# Self-test: binding the LytR/AlgR-family regulator from Pedobacter

The target is a LytR/AlgR-family response regulator transcription factor from Pedobacter, possibly one domain of it. Every structure and outcome here is a model's prediction, not a laboratory result.

Target sequence: MKQLLDKNSKNKKAYNCVVIDDEPHVLFQISDYVSAVRKLKLVASFLKPVDGINFINSTNTRIDFLFLDISMQVLNGIETASLLRDKVQFLIFITAYEKYAIEAFHADCDAFVLKPISFEKLLNTVNLLLKKHHRLK

Starting design, a 63-residue minibinder: MSEEMRRAVEEALEFIREFREQGELSPPRATRPFRFSGGKIVVEVRRLDDGSIEALLRVVEDQ

Modelled complex:
């Protein structure tokens, strides 16, 4: 019987994602959005920046997208971005506070998304960023 | 970040504020670039059914 399905589809690429947001409802929402996209893989999500920092610094897994809420007591979000910038391929801020856009781009973010965020907006943002030059090789 | 890029981000934020203030008088979506030396800040805005504004800013560098 020759019924062995090809179990190793190396043509399927999954981009590893981490979400950090101190609001449980928003963390759950963004995590659900990520999980609904076939080319994305939610590797971890964190309510506390320190846990996200520890995970990303200790993992051997390449992190392609970091979704980070800046409104987690503003300085913690910006500081988290600065500590993790060189550890992730794409840094996306998702925040209710447009006034922090300057600080976000100073931290070299790739995208700044003002809440509310829809599934369509998250998917569009991911697709736009995948067209860019990858900083992690 | 260059001073030109900072100004482009500030202009993008002003555009978002203006889009919000126009309400239903403006089209429900818009995309606008704001240039700086070496690239642009691209803003995409959309008015949702409940009247709130969804906005994305991203950096696009020249080739």
């Amino acid at each position: 019987m020759k019924q062995l399905l090809d179990k190793n589809s190396k043509n399927k690429k999954a981009y590893n994602c981490v979400v950090i947001d101190d609001e449980p409802h928003v963390l759950f929402q963004i995590s659900d959005y990520v999980s609904a996209v076939r080319k994305l893989k939610l590797v971890a999500s964190f309510l506390k920046p320190v846990d996200g920092i520890n995970f990303i610094n200790s993992t051997n897994t390449r992190i392609d997208f970091l979704f980070l809420d800046i409104s987690m007591q503003v300085l913690n979000g910006i500081e988290t971005a600065s500590l993790l910038r060189d550890k992730v391929q794409f840094l996306i801020f998702i925040t209710a506070y447009e006034k922090y856009a300057i600080e976000a781009f100073h931290a070299d973010c790739d995208a700044f998304v003002l809440k509310p965020i829809s599934f369509e907006k998250l998917l569009n943002t991911v697709n736009l960023l995948l067209k860019k030059h990858h900083r992690l090789k | 970040m260059s001073e030109e890029m900072r100004r482009a981000v500030e202009e993008a934020l002003e555009f978002i504020r203006e889009f919000r203030e126009q309400g239903e008088l403006s089209p429900p979506r818009a995309t606008r670039p704001f240039r700086f030396s070496g690239g642009k800040i691209v803003v995409e805005v959309r008015r949702l059914d409940d009247g709130s504004i969804e906005a994305l800013l991203r950096v696009v560098e020249d080739q």

**Q:** How does the starting design sit on the target?

**A:** In the model, it uses one helix and a small sheet. Along the helix, Met5, Arg6, Val9 and Leu13 lie against a nonpolar patch formed by the target's Ala101, Ile102 and Phe105, while Arg20 forms a salt bridge with the target's Glu98. Strand 3 pairs edge to edge with the target: the binder's Ala55 and Leu57 make backbone hydrogen bonds with Leu114 and Phe112. Nearby are the target's Lys121 and, deeper along the strand, Leu128.

In each round, mutations to the binder are judged against the baseline, the best design so far.

## Round 1: R46D, I53V, R58Y

**Q:** Arg46, on strand 2, hydrogen-bonds to the target's Ser118 and pairs with its Glu120. On strand 3, Ile53 lightly meets Lys115 and Pro116, and Arg58 lies on Ala111 and Leu128. What happens when all three change?

**A:** The trio is predicted to be beneficial and becomes the baseline. Asp46 now forms a salt bridge with the target's Lys121, and Tyr58 covers the same two residues as Arg58 did. An aromatic ring probably suits that nonpolar spot better than a charge, though the round doesn't separate the three.

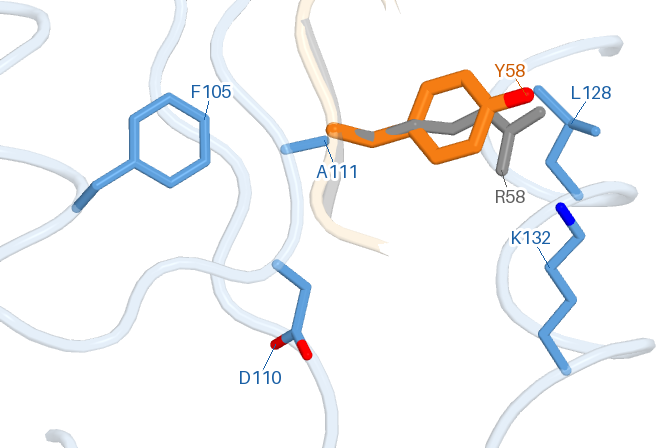
R58Y in close-up, old side chain gray, new one orange, and target residues including Ala111 and Leu128 blue. These views use one predicted model apiece and draw its polar contacts as dashes; the discussion ignores those that don't recur across predictions.

## Round 2: M1E, A55L, L56W

**Q:** Met1 touches the target's Ile102, Phe105 and His106. Ala55 lies on Leu114 and shares backbone hydrogen bonds with it, and Leu56 rests on Lys121 and Thr125. How do an acid and two bulkier side chains fare here?

**A:** The variant is expected to be a far weaker binder, and the baseline stays. The model no longer places it confidently, so there are no new contacts to read. Extra bulk at the closely paired strand may be hard to fit, but the three mutations can't be told apart.

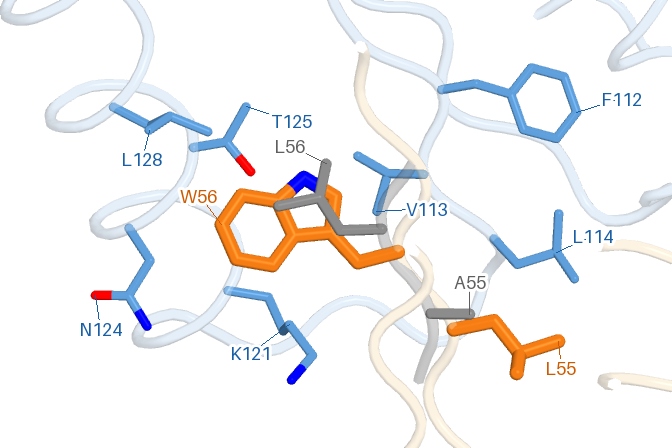
L56W and A55L in close-up, with target residues including Leu114, Lys121 and Thr125.

## Round 3: L13A, R20W, E54K

**Q:** On the helix, Leu13 covers the target's Ala101 and Arg20 pairs with Glu98. On strand 3, Glu54 hydrogen-bonds to Ser118 and lies along Lys121. What if these become Ala, Trp and Lys?

**A:** Computed binding goes down sharply, so the baseline holds. Again no reliable pose emerges. One plausible factor is charge: Lys54 would bring a positive group near the target's Lys121, and R20W removes a partner for Glu98.

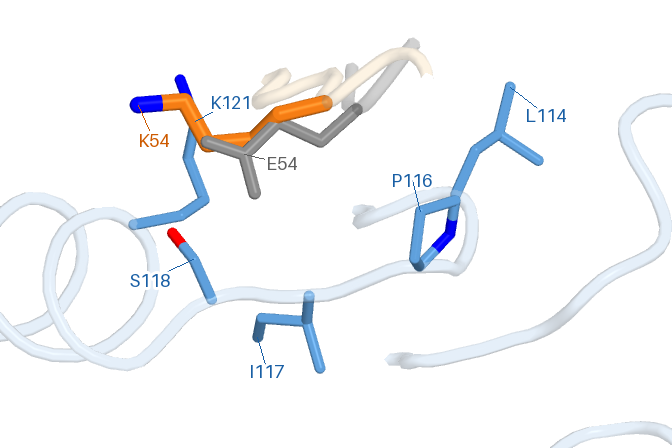
E54K laid onto the earlier design's pose, with target residues including Ser118 and Lys121.

## Round 4: E44L, E54N, Y58F

**Q:** Glu44, on strand 2, forms a salt bridge with the target's Lys121 and a hydrogen bond with Asn124. Glu54 bonds to Ser118, and Tyr58 covers Ala111 and Leu128. Does the interface need these exact groups?

**A:** The change is predicted to be neutral, and the baseline is kept. Leu44 still reaches Lys121 through a backbone hydrogen bond, Asn54 bonds to the backbone of Pro116, and Phe58 covers the same residues as Tyr58. Polarity at 54 and an aromatic ring at 58 may be enough.

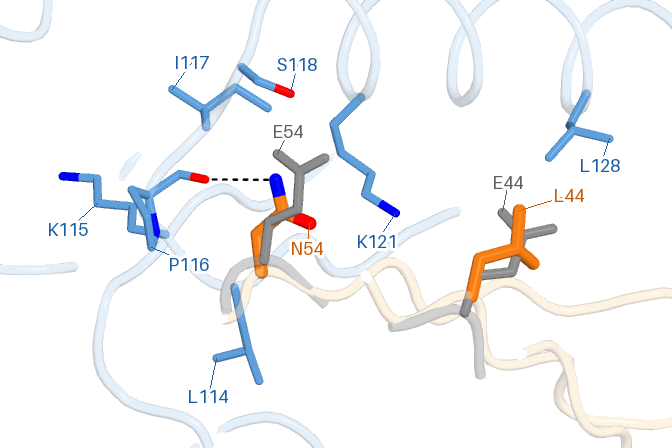
E54N and E44L in close-up, with target residues including Pro116, Ser118 and Lys121.

## Round 5: R6D, R17Q, Y58F

**Q:** On the helix, Arg6 lies against the target's Ile102, and Arg17 forms a salt bridge with Glu98. Y58F removes a hydroxyl from strand 3. What is the combined effect?

**A:** This variant ranks level with the baseline, which is unchanged. Asp6 keeps Ile102 and adds a hydrogen bond to His106. Gln17 loses its steady contact, yet Phe58 stays on Ala111 and Leu128. The Arg17 salt bridge may matter little while Arg20 is also there to face Glu98.

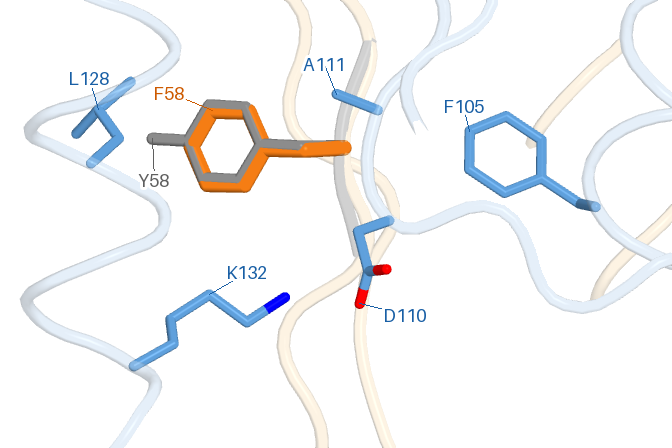
Y58F in close-up, with target residues including Ala111 and Leu128.

## Round 6: V53A, L57R, V59P

**Q:** Three strand 3 residues change. Val53 lightly meets the target's Lys115 and Pro116. Leu57 covers Phe105 and Phe112 and pairs with Phe112 through the backbone. Val59 brushes Phe105, Cys109 and Asp110. What follows?

**A:** The modelled interaction gets much weaker, and the baseline stands. No confident placement remains to compare. A charged Arg57 is a poor match for two phenylalanines, and proline often disrupts strands; either could contribute.

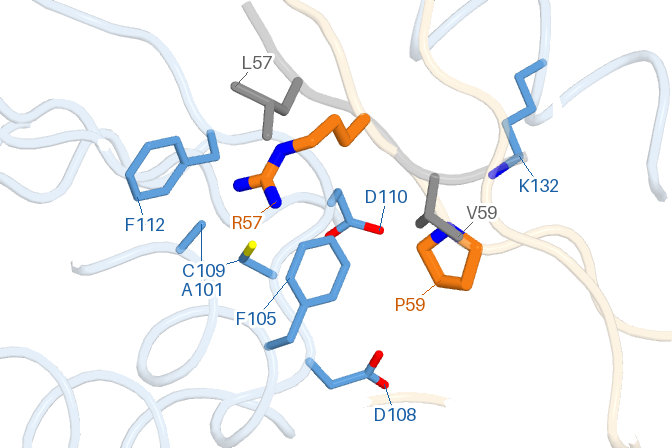
L57R and V59P in close-up, with target residues including Phe105 and Phe112.

## Round 7: E54V, A55V, Y58E

**Q:** Glu54 bonds to the target's Ser118, Ala55 pairs with Leu114, and Tyr58 covers Ala111 and Leu128. What if strand 3 carries Val, Val and Glu instead?

**A:** The trio is predicted to be strongly deleterious, leaving the baseline in place. The pose is lost, so contacts can't assign blame. Glu58 would put a negative charge against nonpolar Ala111 and Leu128, a likely mismatch.

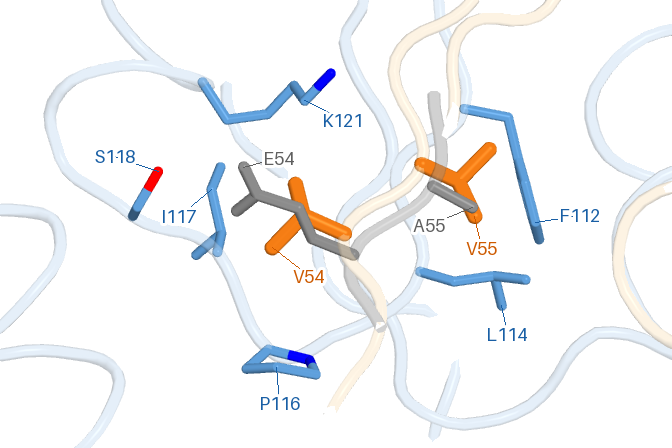
E54V and A55V laid onto the earlier design's pose, with target residues including Leu114, Ser118 and Lys121.

## Round 8: E10D, V53I, Y58A

**Q:** Glu10 grazes the target's Ile102 from the helix, Val53 sits lightly by Lys115 and Pro116, and Tyr58 covers Ala111 and Leu128. How does the variant compare when Tyr58 shrinks to Ala?

**A:** It ranks lower, and the baseline remains. Asp10 and Ile53 touch what their predecessors did, but Ala58 makes only slight contact with Asp110, Ala111 and Leu128. The lost aromatic surface is a reasonable suspect, though not an isolated one.

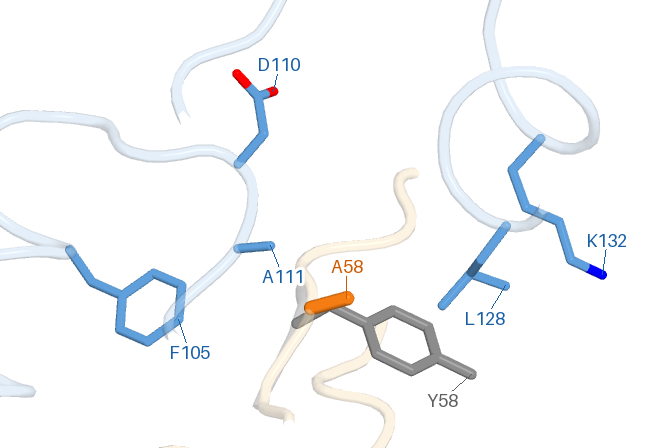
Y58A in close-up, with target residues including Asp110, Ala111 and Leu128.

## Round 9: M1W, I16V, L56Y

**Q:** Met1 touches the target's Ile102, Phe105 and His106. Ile16, on the helix, meets Leu114, and Leu56 lies on Lys121 and Thr125. Can larger aromatics replace Met1 and Leu56?

**A:** This is expected to be a much weaker binder, so the baseline isn't replaced. Trp1 finds no steady partner, Val16 makes only light contact, and Tyr56 shifts to Val113 and Lys121. Leu57 also loses Phe112's side chain. Tyr56's size may disturb its neighbor, but the mutations came together.

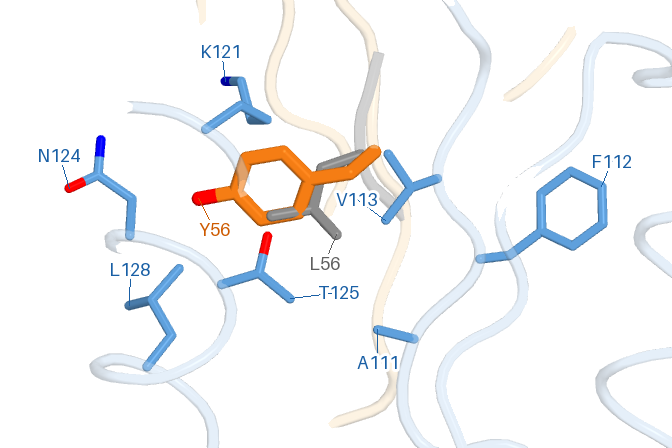
L56Y in close-up, with target residues including Val113, Lys121 and Thr125.

## Round 10: S52Y, E54T, L57W

**Q:** On strand 3, Ser52 just reaches the target's Pro116, Glu54 bonds to Ser118, and Leu57 covers Phe105 and Phe112. Does more aromatic surface help?

**A:** Computed binding goes down, and the baseline carries on. Tyr52 covers Pro116 more fully, and Trp57 adds Ala101 while keeping its backbone pairing. Thr54, however, has only light contacts, and Ile16 and Ile41 lose theirs with Leu114 and Phe105. Perhaps the bulk costs fit elsewhere.

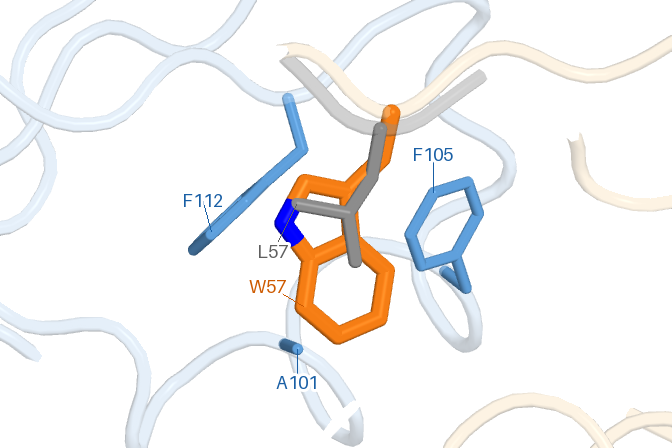
L57W in close-up, with the target's Ala101, Phe105 and Phe112.

## Round 11: S26A, E44D, E54T

**Q:** Ser26 lies in a loop with no steady target contact. Glu44 pairs with the target's Lys121 and bonds to Asn124, and Glu54 bonds to Ser118. What do these smaller side chains do?

**A:** The outcome is predicted to be neutral, with no change of baseline. Asp44 keeps a backbone hydrogen bond to Lys121, while Thr54 bonds to the backbone of Leu114 and Pro116. Short polar groups seem able to stand in here.

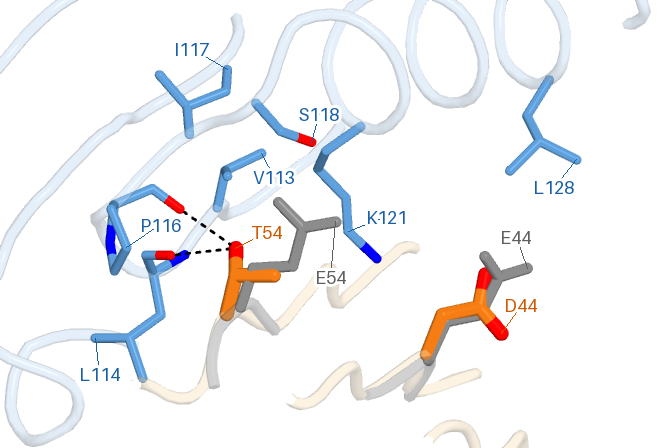
E54T and E44D in close-up, with target residues including Leu114, Pro116 and Lys121.

## Round 12: V9I, I16V, E54T

**Q:** On the helix, Val9 covers the target's Ala101, Ile102 and Phe105, and Ile16 meets Leu114. Glu54 bonds to Ser118 from strand 3. What comes of this combination?

**A:** It ranks higher and becomes the new baseline. Ile9 keeps all three contacts, Val16 touches Leu114 lightly, and Thr54 bonds to the backbone of Pro116 beside Lys121. Val59 gains contact with Phe105 and a backbone hydrogen bond to Lys132. Ile9 offers a little more nonpolar surface, but the contacts don't show which mutation matters.

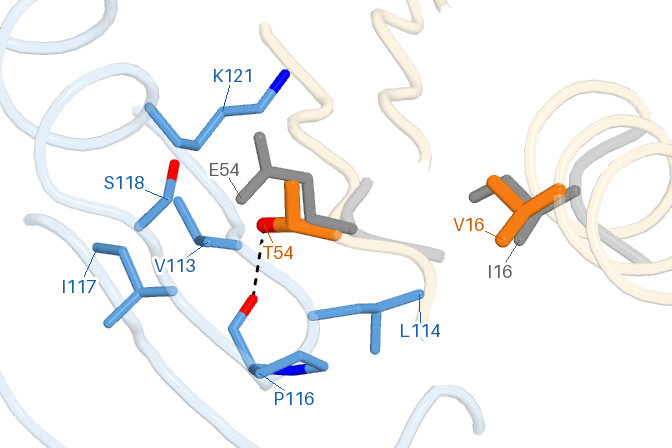
E54T and I16V in close-up, with target residues including Leu114, Pro116 and Lys121.

## Round 13: M1H, V45N, Y58K

**Q:** Met1 touches the target's Phe105 and His106, Val45 on strand 2 grazes Lys121, and Tyr58 now lies on Leu128. What if all three become more polar?

**A:** The variant is predicted to be deleterious, and the baseline is retained. His1 and Asn45 have no steady contacts; Lys58 still reaches Leu128. Swapping nonpolar surface for polar groups likely hurts, though the share of each is unknown.

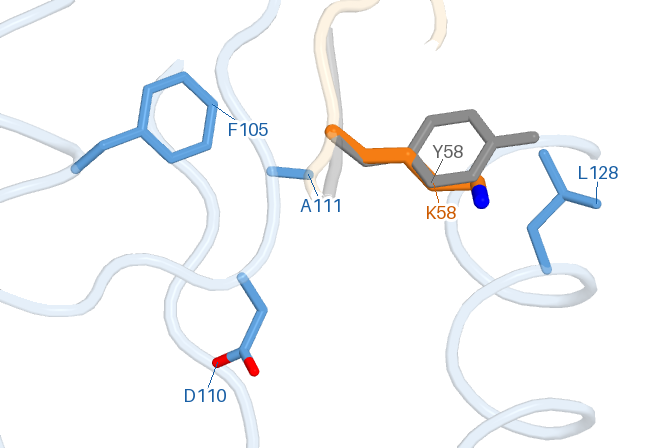
Y58K in close-up, with target residues including Ala111 and Leu128.

## Round 14: L25A, P33G, E44D

**Q:** Leu25 and Pro33 have no steady target contact. Glu44 makes a backbone hydrogen bond to the target's Lys121 and another bond to Asn124. Does trimming all three matter?

**A:** Predicted binding is essentially unchanged, so the baseline stays put. Asp44 keeps the Lys121 backbone bond but loses Asn124, which suggests that the latter contact is dispensable.

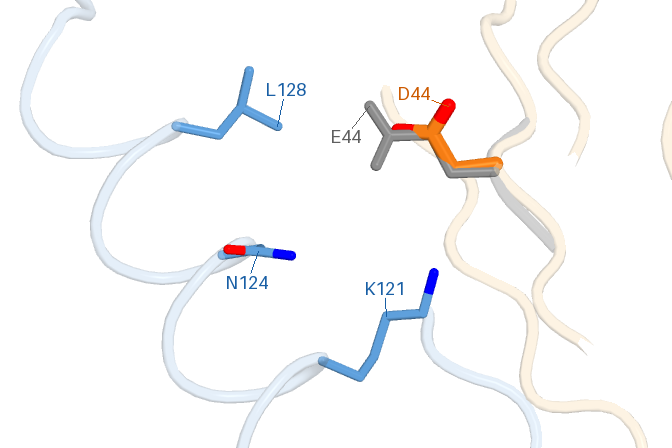
E44D in close-up, with the target's Lys121, Asn124 and Leu128.

## Round 15: L13Q, R20M, L56E

**Q:** Leu13 covers the target's Ala101, Arg20 pairs with Glu98, and Leu56 lies on Lys121 and Thr125. Can new polar contacts make up for these losses?

**A:** The modelled interaction gets far weaker, and the baseline is untouched. Gln13 bonds to the backbone of Glu98 and Lys99, and Glu56 bonds to Thr125, but Met20 has no steady contact. Added hydrogen bonds may not repay lost nonpolar burial and a lost salt bridge.

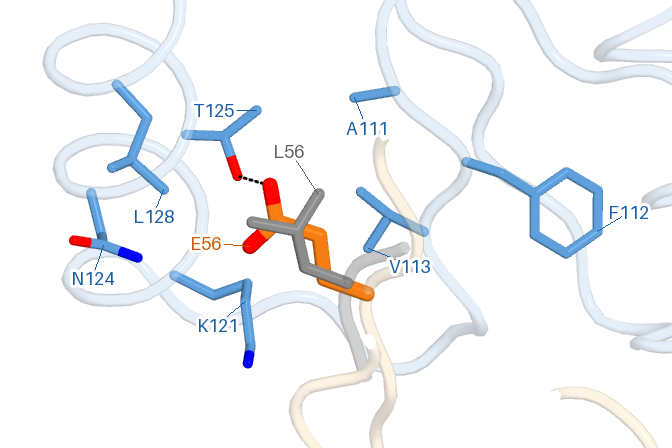
L56E in close-up, with target residues including Val113, Lys121 and Thr125.

## Round 16: S52D, L57A, Y58R

**Q:** Ser52 lies on the target's Pro116, Leu57 covers Phe105 and pairs with Phe112, and Tyr58 rests on Leu128. What happens when they become Asp, Ala and Arg?

**A:** The variant ranks much lower, and the baseline survives. All three new residues keep their predecessors' contacts, so the list alone doesn't explain so large a drop. Ala57 does offer less nonpolar surface to Phe105, a possible part of the cause.

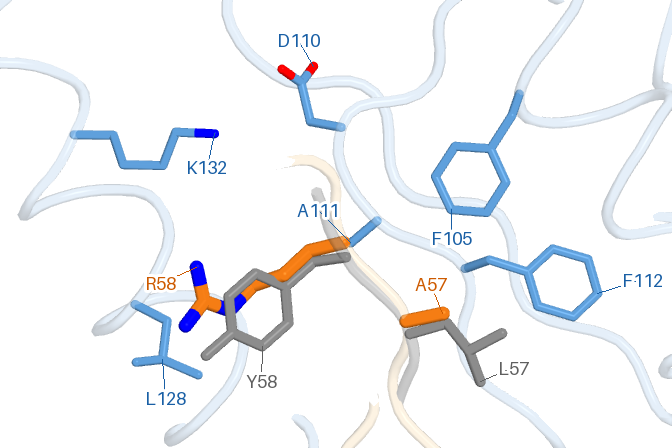
Y58R and L57A in close-up, with target residues including Phe105, Phe112 and Leu128.

## Round 17: L25A, V59A, D62N

**Q:** Leu25 and Asp62 sit in loops without steady target contact. Val59 covers the target's Phe105 and makes a backbone hydrogen bond to Lys132. Is its side chain needed?

**A:** This round is predicted to be neutral and leaves the baseline as it is. Ala59 keeps both contacts, which fits a role resting partly on the backbone.

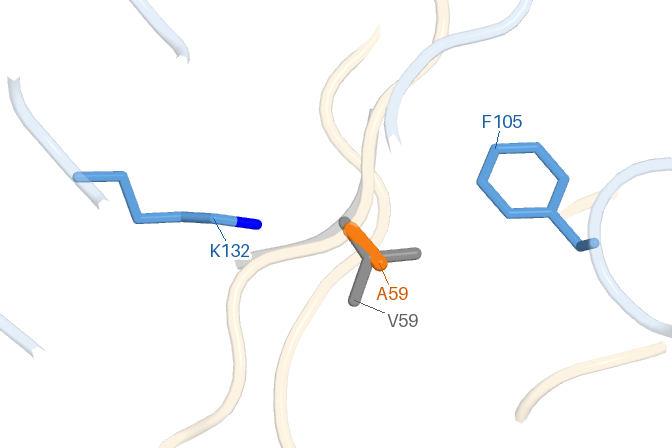
V59A in close-up, with the target's Phe105 and Lys132.

## The final design

The overall best is the round 12 design, which carries V9I, I16V, R46D, I53V, E54T and R58Y and is predicted to be a stronger binder than the start.

Final design: MSEEMRRAIEEALEFVREFREQGELSPPRATRPFRFSGGKIVVEVDRLDDGSVTALLYVVEDQ

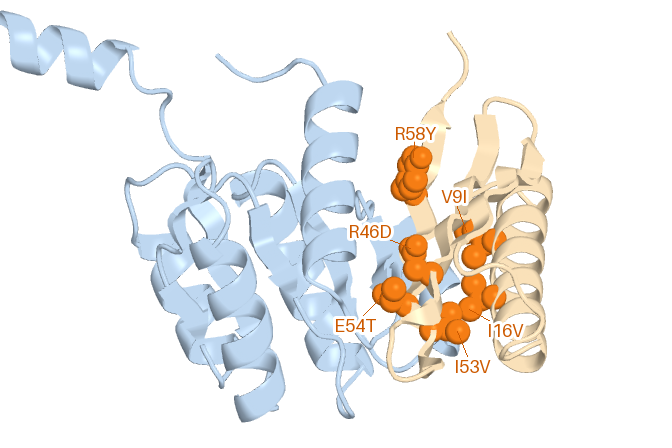
The whole final complex, target pale blue and binder pale orange, with side chains that differ from the start as orange spheres.

## What this target wants from a binder

**Q:** Which positions carry the interface, and what does each need?

**A:** The predictions favor a nonpolar helix face, with Leu13 and Val or Ile at 9, against the target's Ala101, Ile102 and Phe105. They also favor keeping Arg20 opposite Glu98; Arg17 looks replaceable. On strand 3, they favor small Ala55 and medium-sized, nonpolar Leu56 and Leu57, with the backbone pairing to Leu114 and Phe112 intact. Position 58 favors Tyr or Phe by the target's Leu128. Position 54 accepts Glu, Asn or Thr in some combinations, and position 44 is tolerant.

**Q:** What is best avoided?

**A:** Be wary of Lys at 54 near the target's Lys121, of charge or Ala at 58, of proline at 59, and of polar or oversized replacements at 56 and 57. Replacing Met1 also coincides with losses each time. These cautions come from mutations made together, so each is a lead to test alone, not a settled rule.